Substitutions in a nanobody directed at an acyl-CoA thioesterase

The target was an acyl-CoA thioesterase from a Planctomycetota bacterium.

Target sequence: MTSIFEHAVEVRAADIDVLGHVNNVVYVQWMQNAAYAHSAALGWTLERYMELGAGWVARLHQIEYLQPAFEGDRVLVMTWVADMKKVTSTRRYRMVRFDPPLADAQGIIDPAAPERQTVLAVAHTTWAFIDYKRGTPMRIPAEMAKDFPMITDL

Starting nanobody, numbered sequentially along the chain: QVQLQESGGGLVQAGGSLRLSCAASGQTFSDYHMGWFRQAPGKEREFVALILASDGKTYYADSVQGRFTISRDNAETTVYLQMNSLKPEDTAVYYCAAVDSSLAAGPFDTQYWGQGTQVTVSS

The predicted pose of the binder on its target:
Amino acid sequence: MTSIFEHAVEVRAADIDVLGHVNNVVYVQWMQNAAYAHSAALGWTLERYMELGAGWVARLHQIEYLQPAFEGDRVLVMTWVADMKKVTSTRRYRMVRFDPPLADAQGIIDPAAPERQTVLAVAHTTWAFIDYKRGTPMRIPAEMAKDFPMITDL
Amino acid sequence: QVQLQESGGGLVQAGGSLRLSCAASGQTFSDYHMGWFRQAPGKEREFVALILASDGKTYYADSVQGRFTISRDNAETTVYLQMNSLKPEDTAVYYCAAVDSSLAAGPFDTQYWGQGTQVTVSS
Repeated sequence: MTSIFEHAVEVRAADIDVLGHVNNVVYVQWMQNAAYAHSAALGWTLERYMELGAGWVARLHQIEYLQPAFEGDRVLVMTWVADMKKVTSTRRYRMVRFDPPLADAQGIIDPAAPERQTVLAVAHTTWAFIDYKRGTPMRIPAEMAKDFPMITDL
Repeated sequence: QVQLQESGGGLVQAGGSLRLSCAASGQTFSDYHMGWFRQAPGKEREFVALILASDGKTYYADSVQGRFTISRDNAETTVYLQMNSLKPEDTAVYYCAAVDSSLAAGPFDTQYWGQGTQVTVSS
């Protein structure tokens, strides 16, 4: 098992812009949902953040859009924590769509062939750890830092 | 998806009370943490109150603690904010908010918003 968290998304009609593909802004929603789902899966829930009086706020998103996505696509948001500093953390993302296997020269698809993954986008977010009452950065608790696995060499 | 509609705002004298309601429609209401935020003219939107989906535990901003009470009725898919001992400083547009309980999104990253209801407290 890797430390990569996977968050499944199905593209809906509401995600599509006038050009017929997923609006670029929707990718940000996918990224934030995946990050929050990852936190919850590790036991760092909204309740726990509220009791702590602090939590993560996105400071910077950087997204590289590589291929369009379309209504009905099955998207997988892969995400992991790349670092944790005193008051910030970098989270990275790879977003893929599942595509059917390619046919051979005779038009035959191997029934045992797995689906392909097409990379739609790669991204990272700088998350700041914020004291809710003061609205200012604070030190990431050690107990939290040890609960989030990191992948530093991807 | 969830759609939220606030009601119950209005003009009230300082020291008075008001009860806001937020009707939710769409997906399963019981899966959402529900909250209230407010925005006074020229100020940023601020957290007021939160009630968890899981056990109904409540949280309040310091400025309203002891005066405001959040509650929810899952059968009526409605969240309420009872506001007592109102002050002119409570004047704001009040927004209902919802967060999918499977997410750890905090008060600064609320997922769904209503259109808002105006509360005006006169001195």

All structures and binding outcomes reported here were computed, not measured.

(1) The first variant was T28->S/M34->V/D55->N. Binder T28 and M34 in CDR1 had no steady target contact, while D55 in CDR2 lay near the like-charged target E47. The predicted effect was to improve binding, and the variant became the parent, the design on which further substitutions were made. N55 hydrogen-bonded to E47, although binder K57 lost its salt bridge to that residue. S28 and V34 stayed out of contact. Replacing charge repulsion with a hydrogen bond plausibly helped, but N55 was not tested alone.

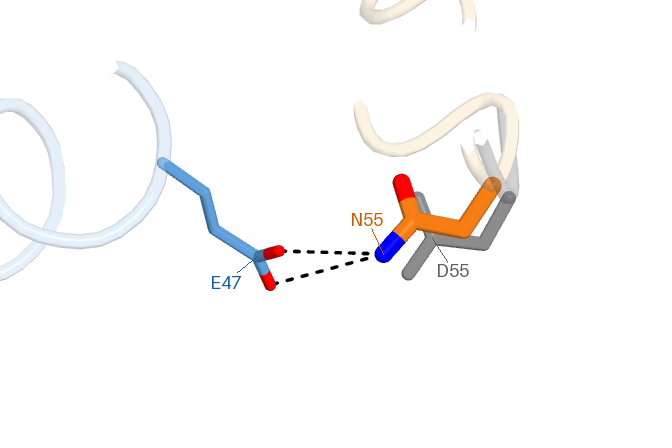
D55->N beside target E47, with the old side chain in gray, the new one in orange and the target in blue. Throughout, dashed lines are the polar contacts of just the one model drawn; the text counts only contacts that most of the models share.

(2) A104->V/A105->E/P107->W altered CDR3. A104 formed a backbone-to-backbone hydrogen bond with target Y36 and packed against A40, T45 and Y49. A105 touched Y36, and P107 touched target M50 and Y132. With these substitutions introduced, predicted affinity fell sharply, and the parent was kept. No reliable complex was modelled. All three replacements were larger, suggesting that this closely fitted loop had little spare room.

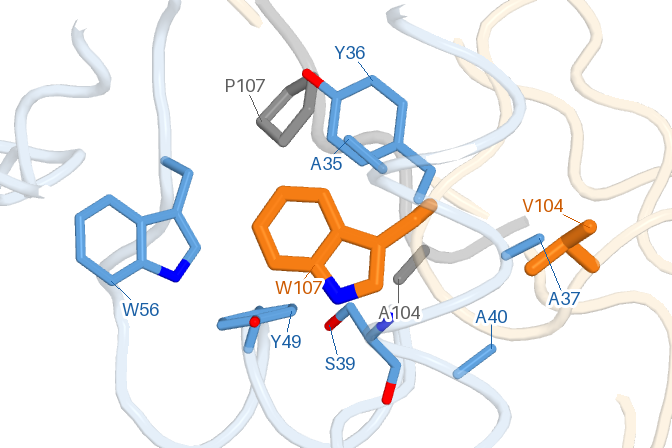
A104->V and P107->W superimposed on the parent's pose, with target residues including Y36, A40 and Y49.

(3) In S102->N/L103->G, CDR3 residue S102 had only grazed target Y36, A37 and A40, whereas L103 had packed against the helix bearing N33, Y36 and A37. The pair was computed to be strongly unfavorable and was dropped. N102 remained peripheral, G103 hardly reached Y36, and binder A104 lost its backbone hydrogen bond. Glycine probably both removed hydrophobic packing and loosened the loop.

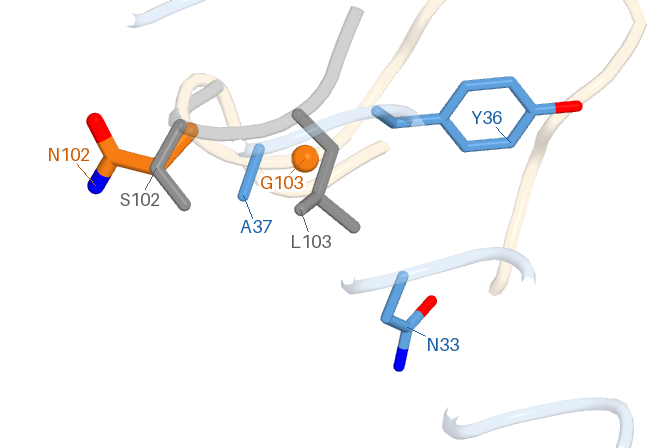
L103->G and S102->N with target N33, Y36 and A37.

(4) K57->F/A105->G/F108->I replaced a CDR2 lysine paired with target E51, the alanine on target Y36, and a CDR3 phenylalanine lying against target V57 and Y132. The variant was predicted to leave the binder far less able to bind and was not retained. Its placement on the target was uncertain. Loss of the charge pair, the alanine methyl or the aromatic ring could each have contributed.

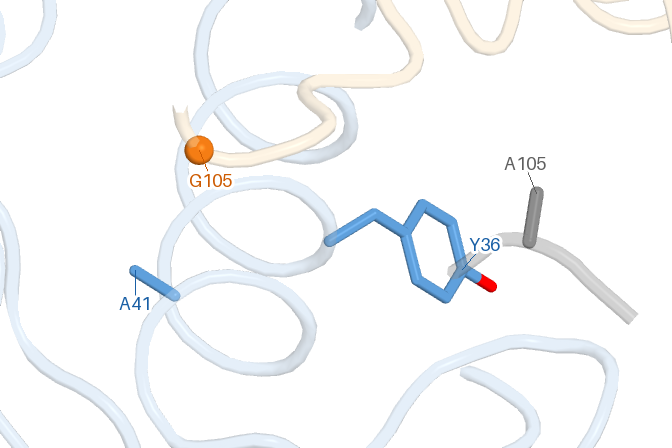
A105->G superimposed on the parent's pose, with target Y36 and A41.

(5) L52->N/L103->Y/D109->P changed CDR2 residue L52, which packed against target L46 and E47, and L103, which rested on target N33, Y36 and A37. CDR3 residue D109 had touched and hydrogen-bonded to Y36. In short, the prediction was much worse binding, and the parent stood. No dependable pose emerged. Asparagine offered less nonpolar surface, tyrosine needed more space and proline constrained the backbone, but these effects could not be separated.

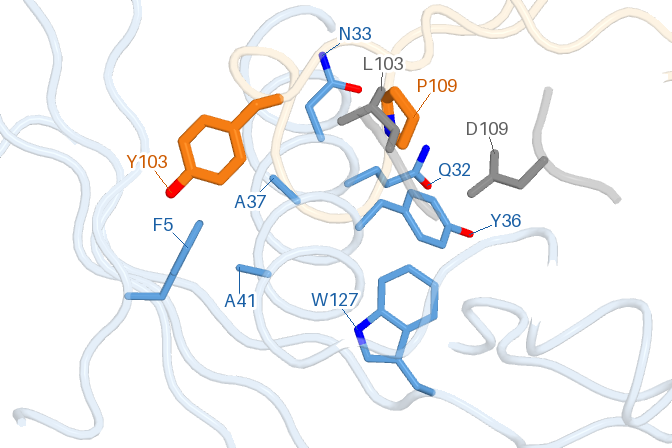
L103->Y and D109->P superimposed on the parent's pose, with target residues including N33, Y36 and A37.

(6) L50->I/L52->F/F108->Y involved two CDR2 leucines that shared target L46, with L50 also touching target M50 and L52 touching E47. F108 lay against target V57 and Y132. Once these substitutions were introduced, the modelled interaction weakened greatly, and they were discarded. The variant could not be placed with confidence. Both CDR2 replacements were hydrophobic, so side-chain shape may have mattered here, although the added hydroxyl at 108 was another possible cause.

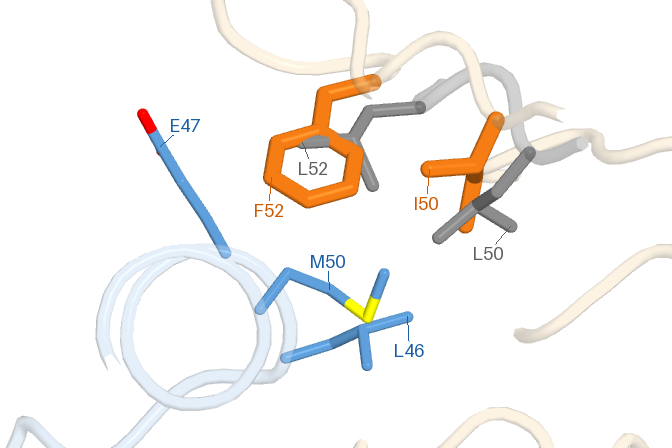
L52->F and L50->I with target L46, E47 and M50.

(7) L52->K/S102->N replaced the leucine against target L46 and E47 and the serine at the edge of target Y36, A37 and A40. The computed effect was to reduce binding severely, so the parent remained. No credible pose was obtained. Lysine might have paired with E47, but it also put a charge beside hydrophobic L46. N102, shared with variant 3, could not be excluded as a cause.

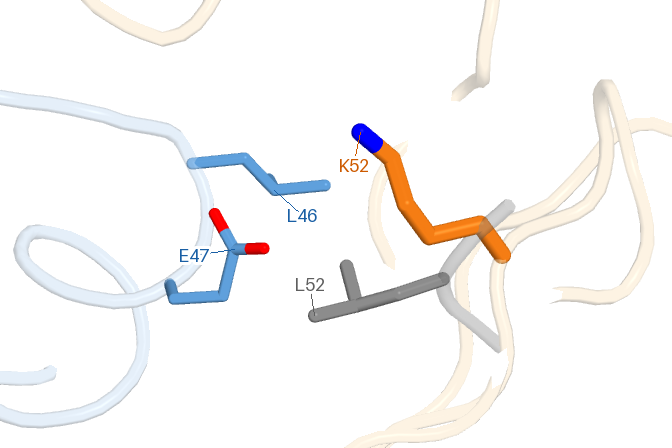
L52->K with target L46 and E47.

(8) V34->M/G56->D/T110->F changed one residue in each CDR, none of which had steadily contacted the target. With this set introduced, predicted affinity rose, and the variant became the parent. M34 and D56 remained out of contact, while F110 packed against target L46. Extra hydrophobic cover for this helix residue, already met by binder H33, L50 and L52, was the likeliest explanation, though it was not isolated.

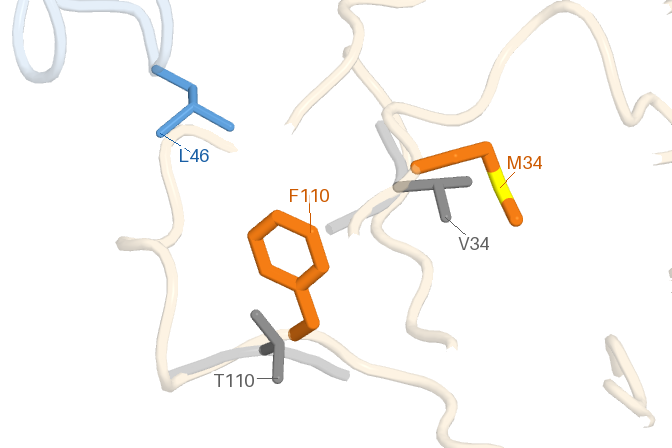
T110->F and V34->M, with target L46.

(9) In L52->R/Y59->I/A105->P, L52 had touched target L46 and E47, and A105 had touched Y36. Y59 in CDR2 had packed against target M50 and E51 and hydrogen-bonded to the latter. The combination was predicted to be highly unfavorable and was set aside. The binding geometry was unresolved. Arginine echoed the lysine of variant 7, isoleucine could not supply the tyrosine's hydrogen bond, and proline may have distorted CDR3.

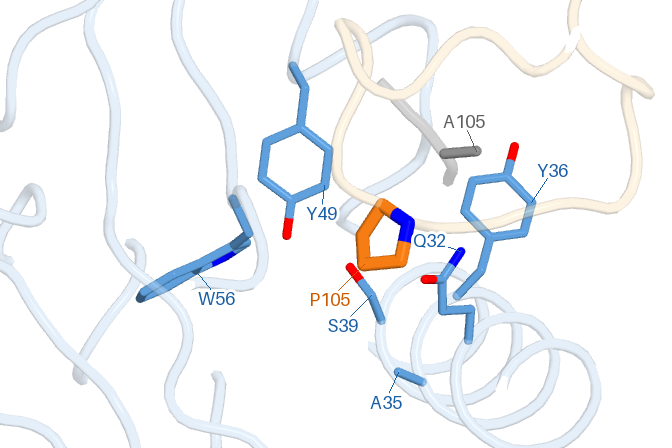
A105->P with target residues including Y36, Y49 and W56.

(10) N55->P/Y59->N altered CDR2, where N55 only brushed target E47 in this parent and Y59 engaged target M50 and E51. The variant was expected to leave the binder much less able to bind and was not carried forward. No trustworthy complex resulted. Asparagine could hydrogen-bond but lacked the reach and packing surface of tyrosine, and proline may have strained the CDR2 turn.

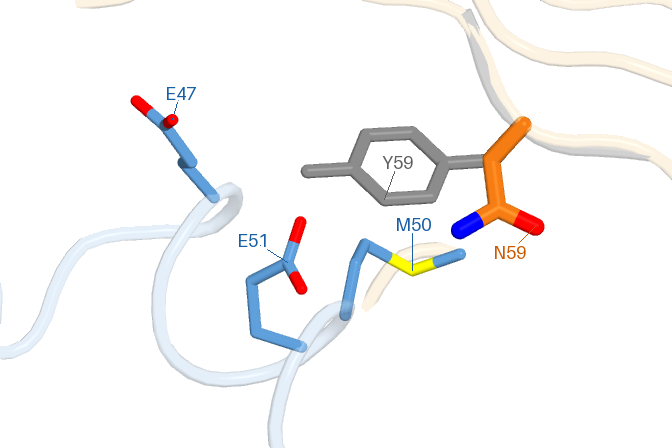
Y59->N superimposed on the parent's pose, with target E47, M50 and E51.

(11) M34->V/V99->I changed a CDR1 residue without steady target contact and a CDR3 valine that just reached target L46. In brief, the prediction was better binding, and this variant became the parent. Neither new residue contacted the target steadily. Binder Q111 gained packing against target Q29, while D109 lost its packing and hydrogen bond with Y36. CDR3 may have settled differently, but the contacts did not clearly explain the gain.

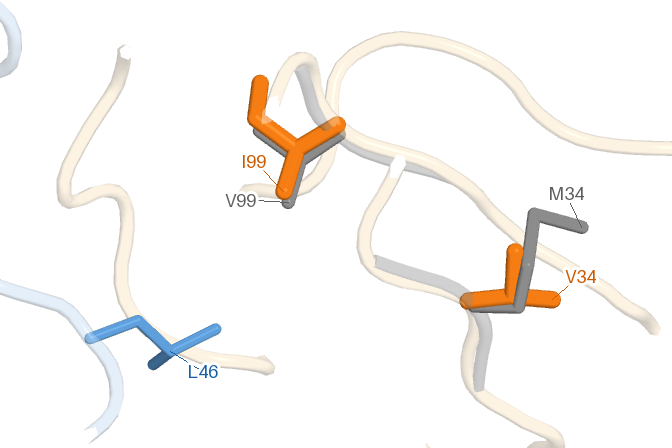
V99->I and M34->V, with target L46.

(12) L103->R/A105->V/F110->Y changed three CDR3 contacts: L103 with target N33, Y36 and A37, A105 with Y36, and F110 with L46. Once they were introduced, the computed interaction weakened markedly, and the parent was kept. The pose shifted, R103 and Y110 had no steady contact, and V105 only skimmed N33 and Y36. Binder L50 left L46, and A104 lost its backbone hydrogen bond and its contact with A40. New packing by binder P107 on L46 and F108 on Y132 apparently did not compensate. Added charge and bulk may have unseated the loop.

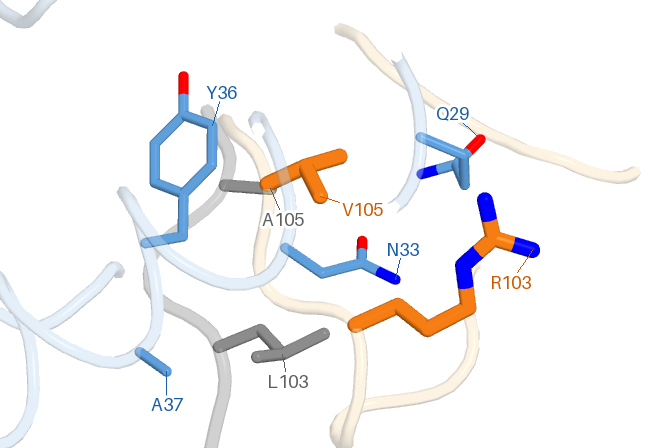
A105->V and L103->R with target Q29, N33, Y36 and A37.

(13) S102->P/L103->I/G106->M replaced the lightly engaged S102, the leucine on target N33, Y36 and A37, and a CDR3 glycine that grazed target L46 and Y132. The predicted effect was to reduce binding greatly, and the variant was dropped. P102 scarcely touched A40, and I103 kept N33 and Y36 but lost A37. M106 packed against target Y36, Y49, G55, W56 and Y132, and binder D109 regained Y36. These added contacts may have been outweighed by poorer fit at 103 or by backbone strain from the proline and the lost glycine.

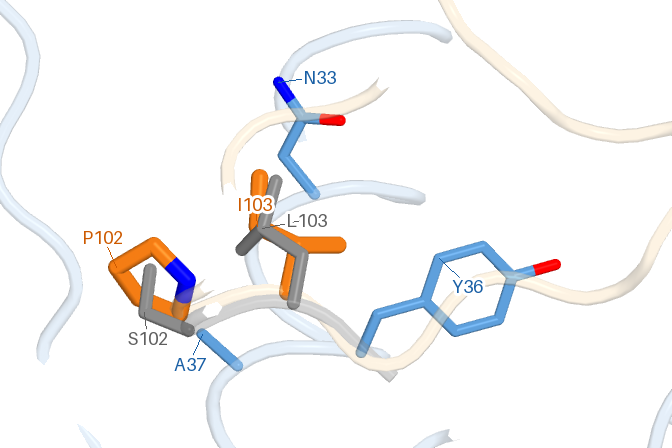
L103->I and S102->P with target N33, Y36 and A37.

(14) In L50->M/A105->I, binder L50 had packed against target L46 and M50, and A105 against Y36. With the pair introduced, predicted affinity dropped steeply, and the parent stood. The new methionine kept both contacts, while I105 touched Y36 and Y49 and made a backbone hydrogen bond to target Y132. However, three contacts disappeared: the salt bridge from binder K57 to E47, and the packing of binder Y59 on E51 and L103 on A37. The larger residue at 105 may have displaced the rest of the interface.

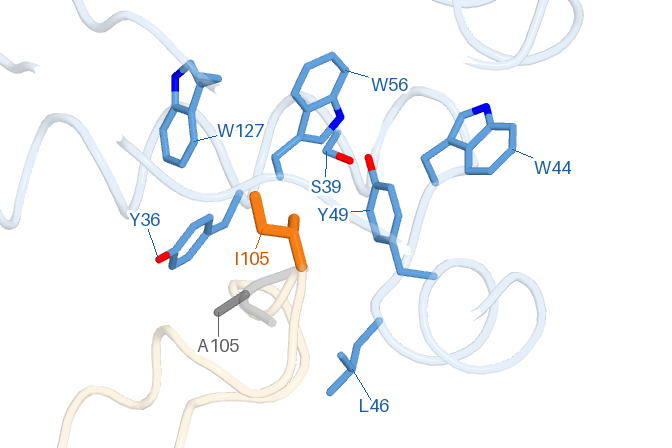
A105->I with target residues including Y36, Y49 and W56.

(15) H33->Y/L52->N/A104->T changed CDR1 residue H33 and CDR2 residue L52, both on target L46, with L52 also touching E47. A104 had bonded to the backbone of target Y36 and packed against A40, T45 and Y49. The set was modelled as strongly unfavorable and was discarded. No reliable pose was found. Threonine, like valine earlier, may have crowded the alanine's site, although the changes around L46 could also have been responsible.

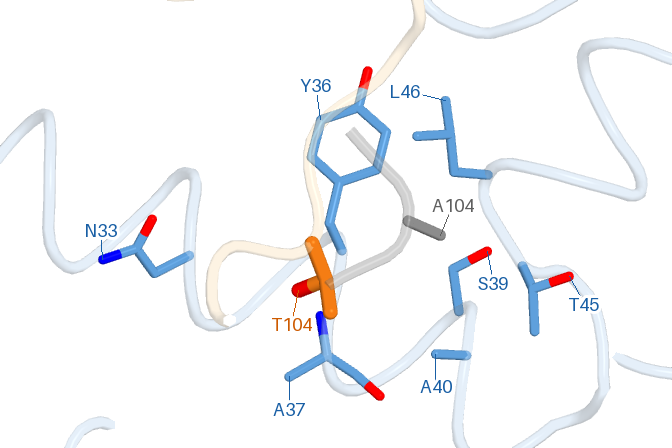
A104->T with target residues including Y36, A40 and T45.

(16) V34->M/N55->D/F110->T restored three starting residues. V34 had no steady target contact, N55 hydrogen-bonded to target E47, and F110 packed against L46. The variant was predicted to leave the binder far less able to bind, so the parent remained. None of the restored residues made steady contact. Binder L52 also lost L46 and Q111 lost Q29, although F108 gained Y132 and D109 regained Y36. Because both methionine and valine at 34 had appeared in improved variants, positions 55 and 110 were the more probable causes.

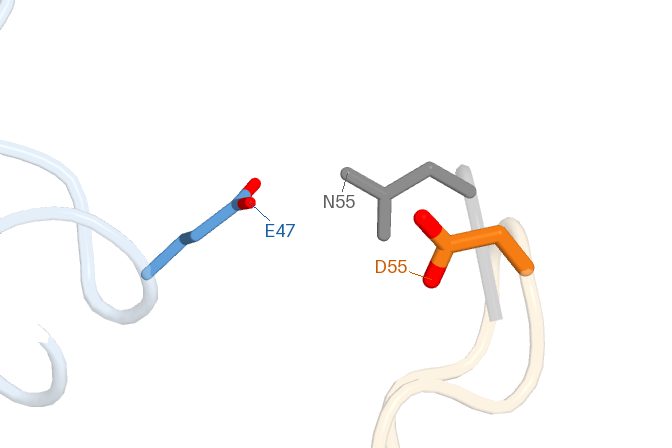
N55->D with target E47.

(17) L103->Q/F108->Y replaced the leucine on target N33, Y36 and A37 and a phenylalanine that no longer contacted the target steadily. In short, the computed result was much worse binding, and the pair was not retained. Q103 kept N33 and Y36 but lost A37, Y108 made no steady contact, and binder D109 again bonded to Y36. A polar amide was probably a poor replacement for leucine against this helix.

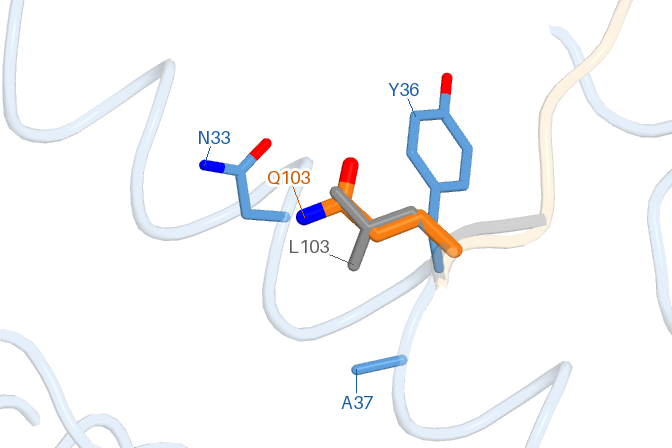
L103->Q with target N33, Y36 and A37.

(18) L103->S/D109->L changed the same leucine and an aspartate that only brushed target Y36 and W56. Once the pair was introduced, the predicted interaction weakened substantially, and the parent was kept. S103 made only glancing contact with target Y36, A40 and L46. L109 and binder A104 gained packing on Y36, while Q111 lost Q29. Serine was probably too small and polar to fill the leucine's place.

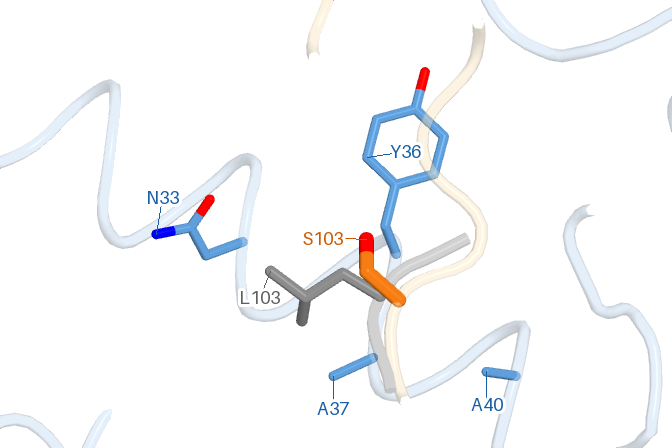
L103->S with target N33, Y36, A37 and A40.

The best design was variant 11, which differed from the start by T28->S/M34->V/D55->N/G56->D/V99->I/T110->F. It was predicted to bind far better than the starting nanobody, with a confidently modelled interface.

Final sequence: QVQLQESGGGLVQAGGSLRLSCAASGQSFSDYHVGWFRQAPGKEREFVALILASNDKTYYADSVQGRFTISRDNAETTVYLQMNSLKPEDTAVYYCAAIDSSLAAGPFDFQYWGQGTQVTVSS

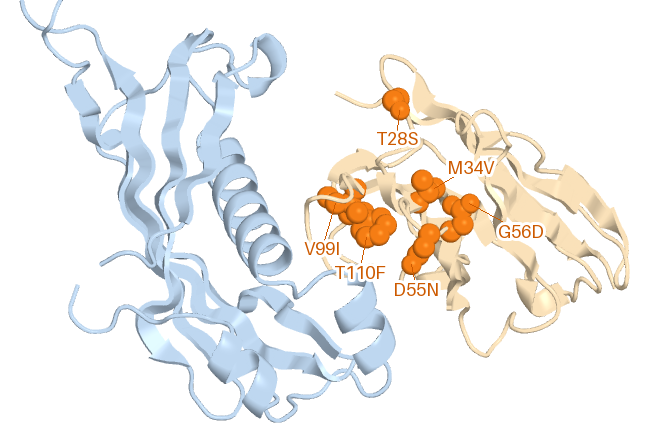
The final complex, with the target in pale blue, the binder in pale orange and side chains differing from the start as orange spheres.

The predictions favored a binder fitted closely to two helical surfaces of the target, although no substitution was tested alone. Against target N33, Y36, A37 and A40, they favored leucine at binder position 103, followed by alanines at 104 and 105, with the backbone of 104 hydrogen-bonded to Y36. Against target L46 and M50, they favored largely nonpolar cover from binder H33, F47, L50, L52, Y59, P107 and the added F110. Target E47 and E51 were best met by neutral hydrogen-bond donors and a positive charge, supplied by binder N55, Y59 and K57. At the margins of the final interface, binder D62 paired with target K133, Q1 touched R12, and Q111 packed against Q29 and hydrogen-bonded to N33.

The predictions disfavored variants that replaced L52, L103 or Y59, enlarged A104 or A105, or returned an acidic residue to 55 while removing F110. The hydrogen bond from binder D109 to Y36 appeared dispensable, and extra contacts did not rescue variants that disturbed the existing fit. The predicted gains came from variants that preserved this core while removing a like charge near E47, adding a hydrophobic ring against L46 or making conservative changes just outside the interface.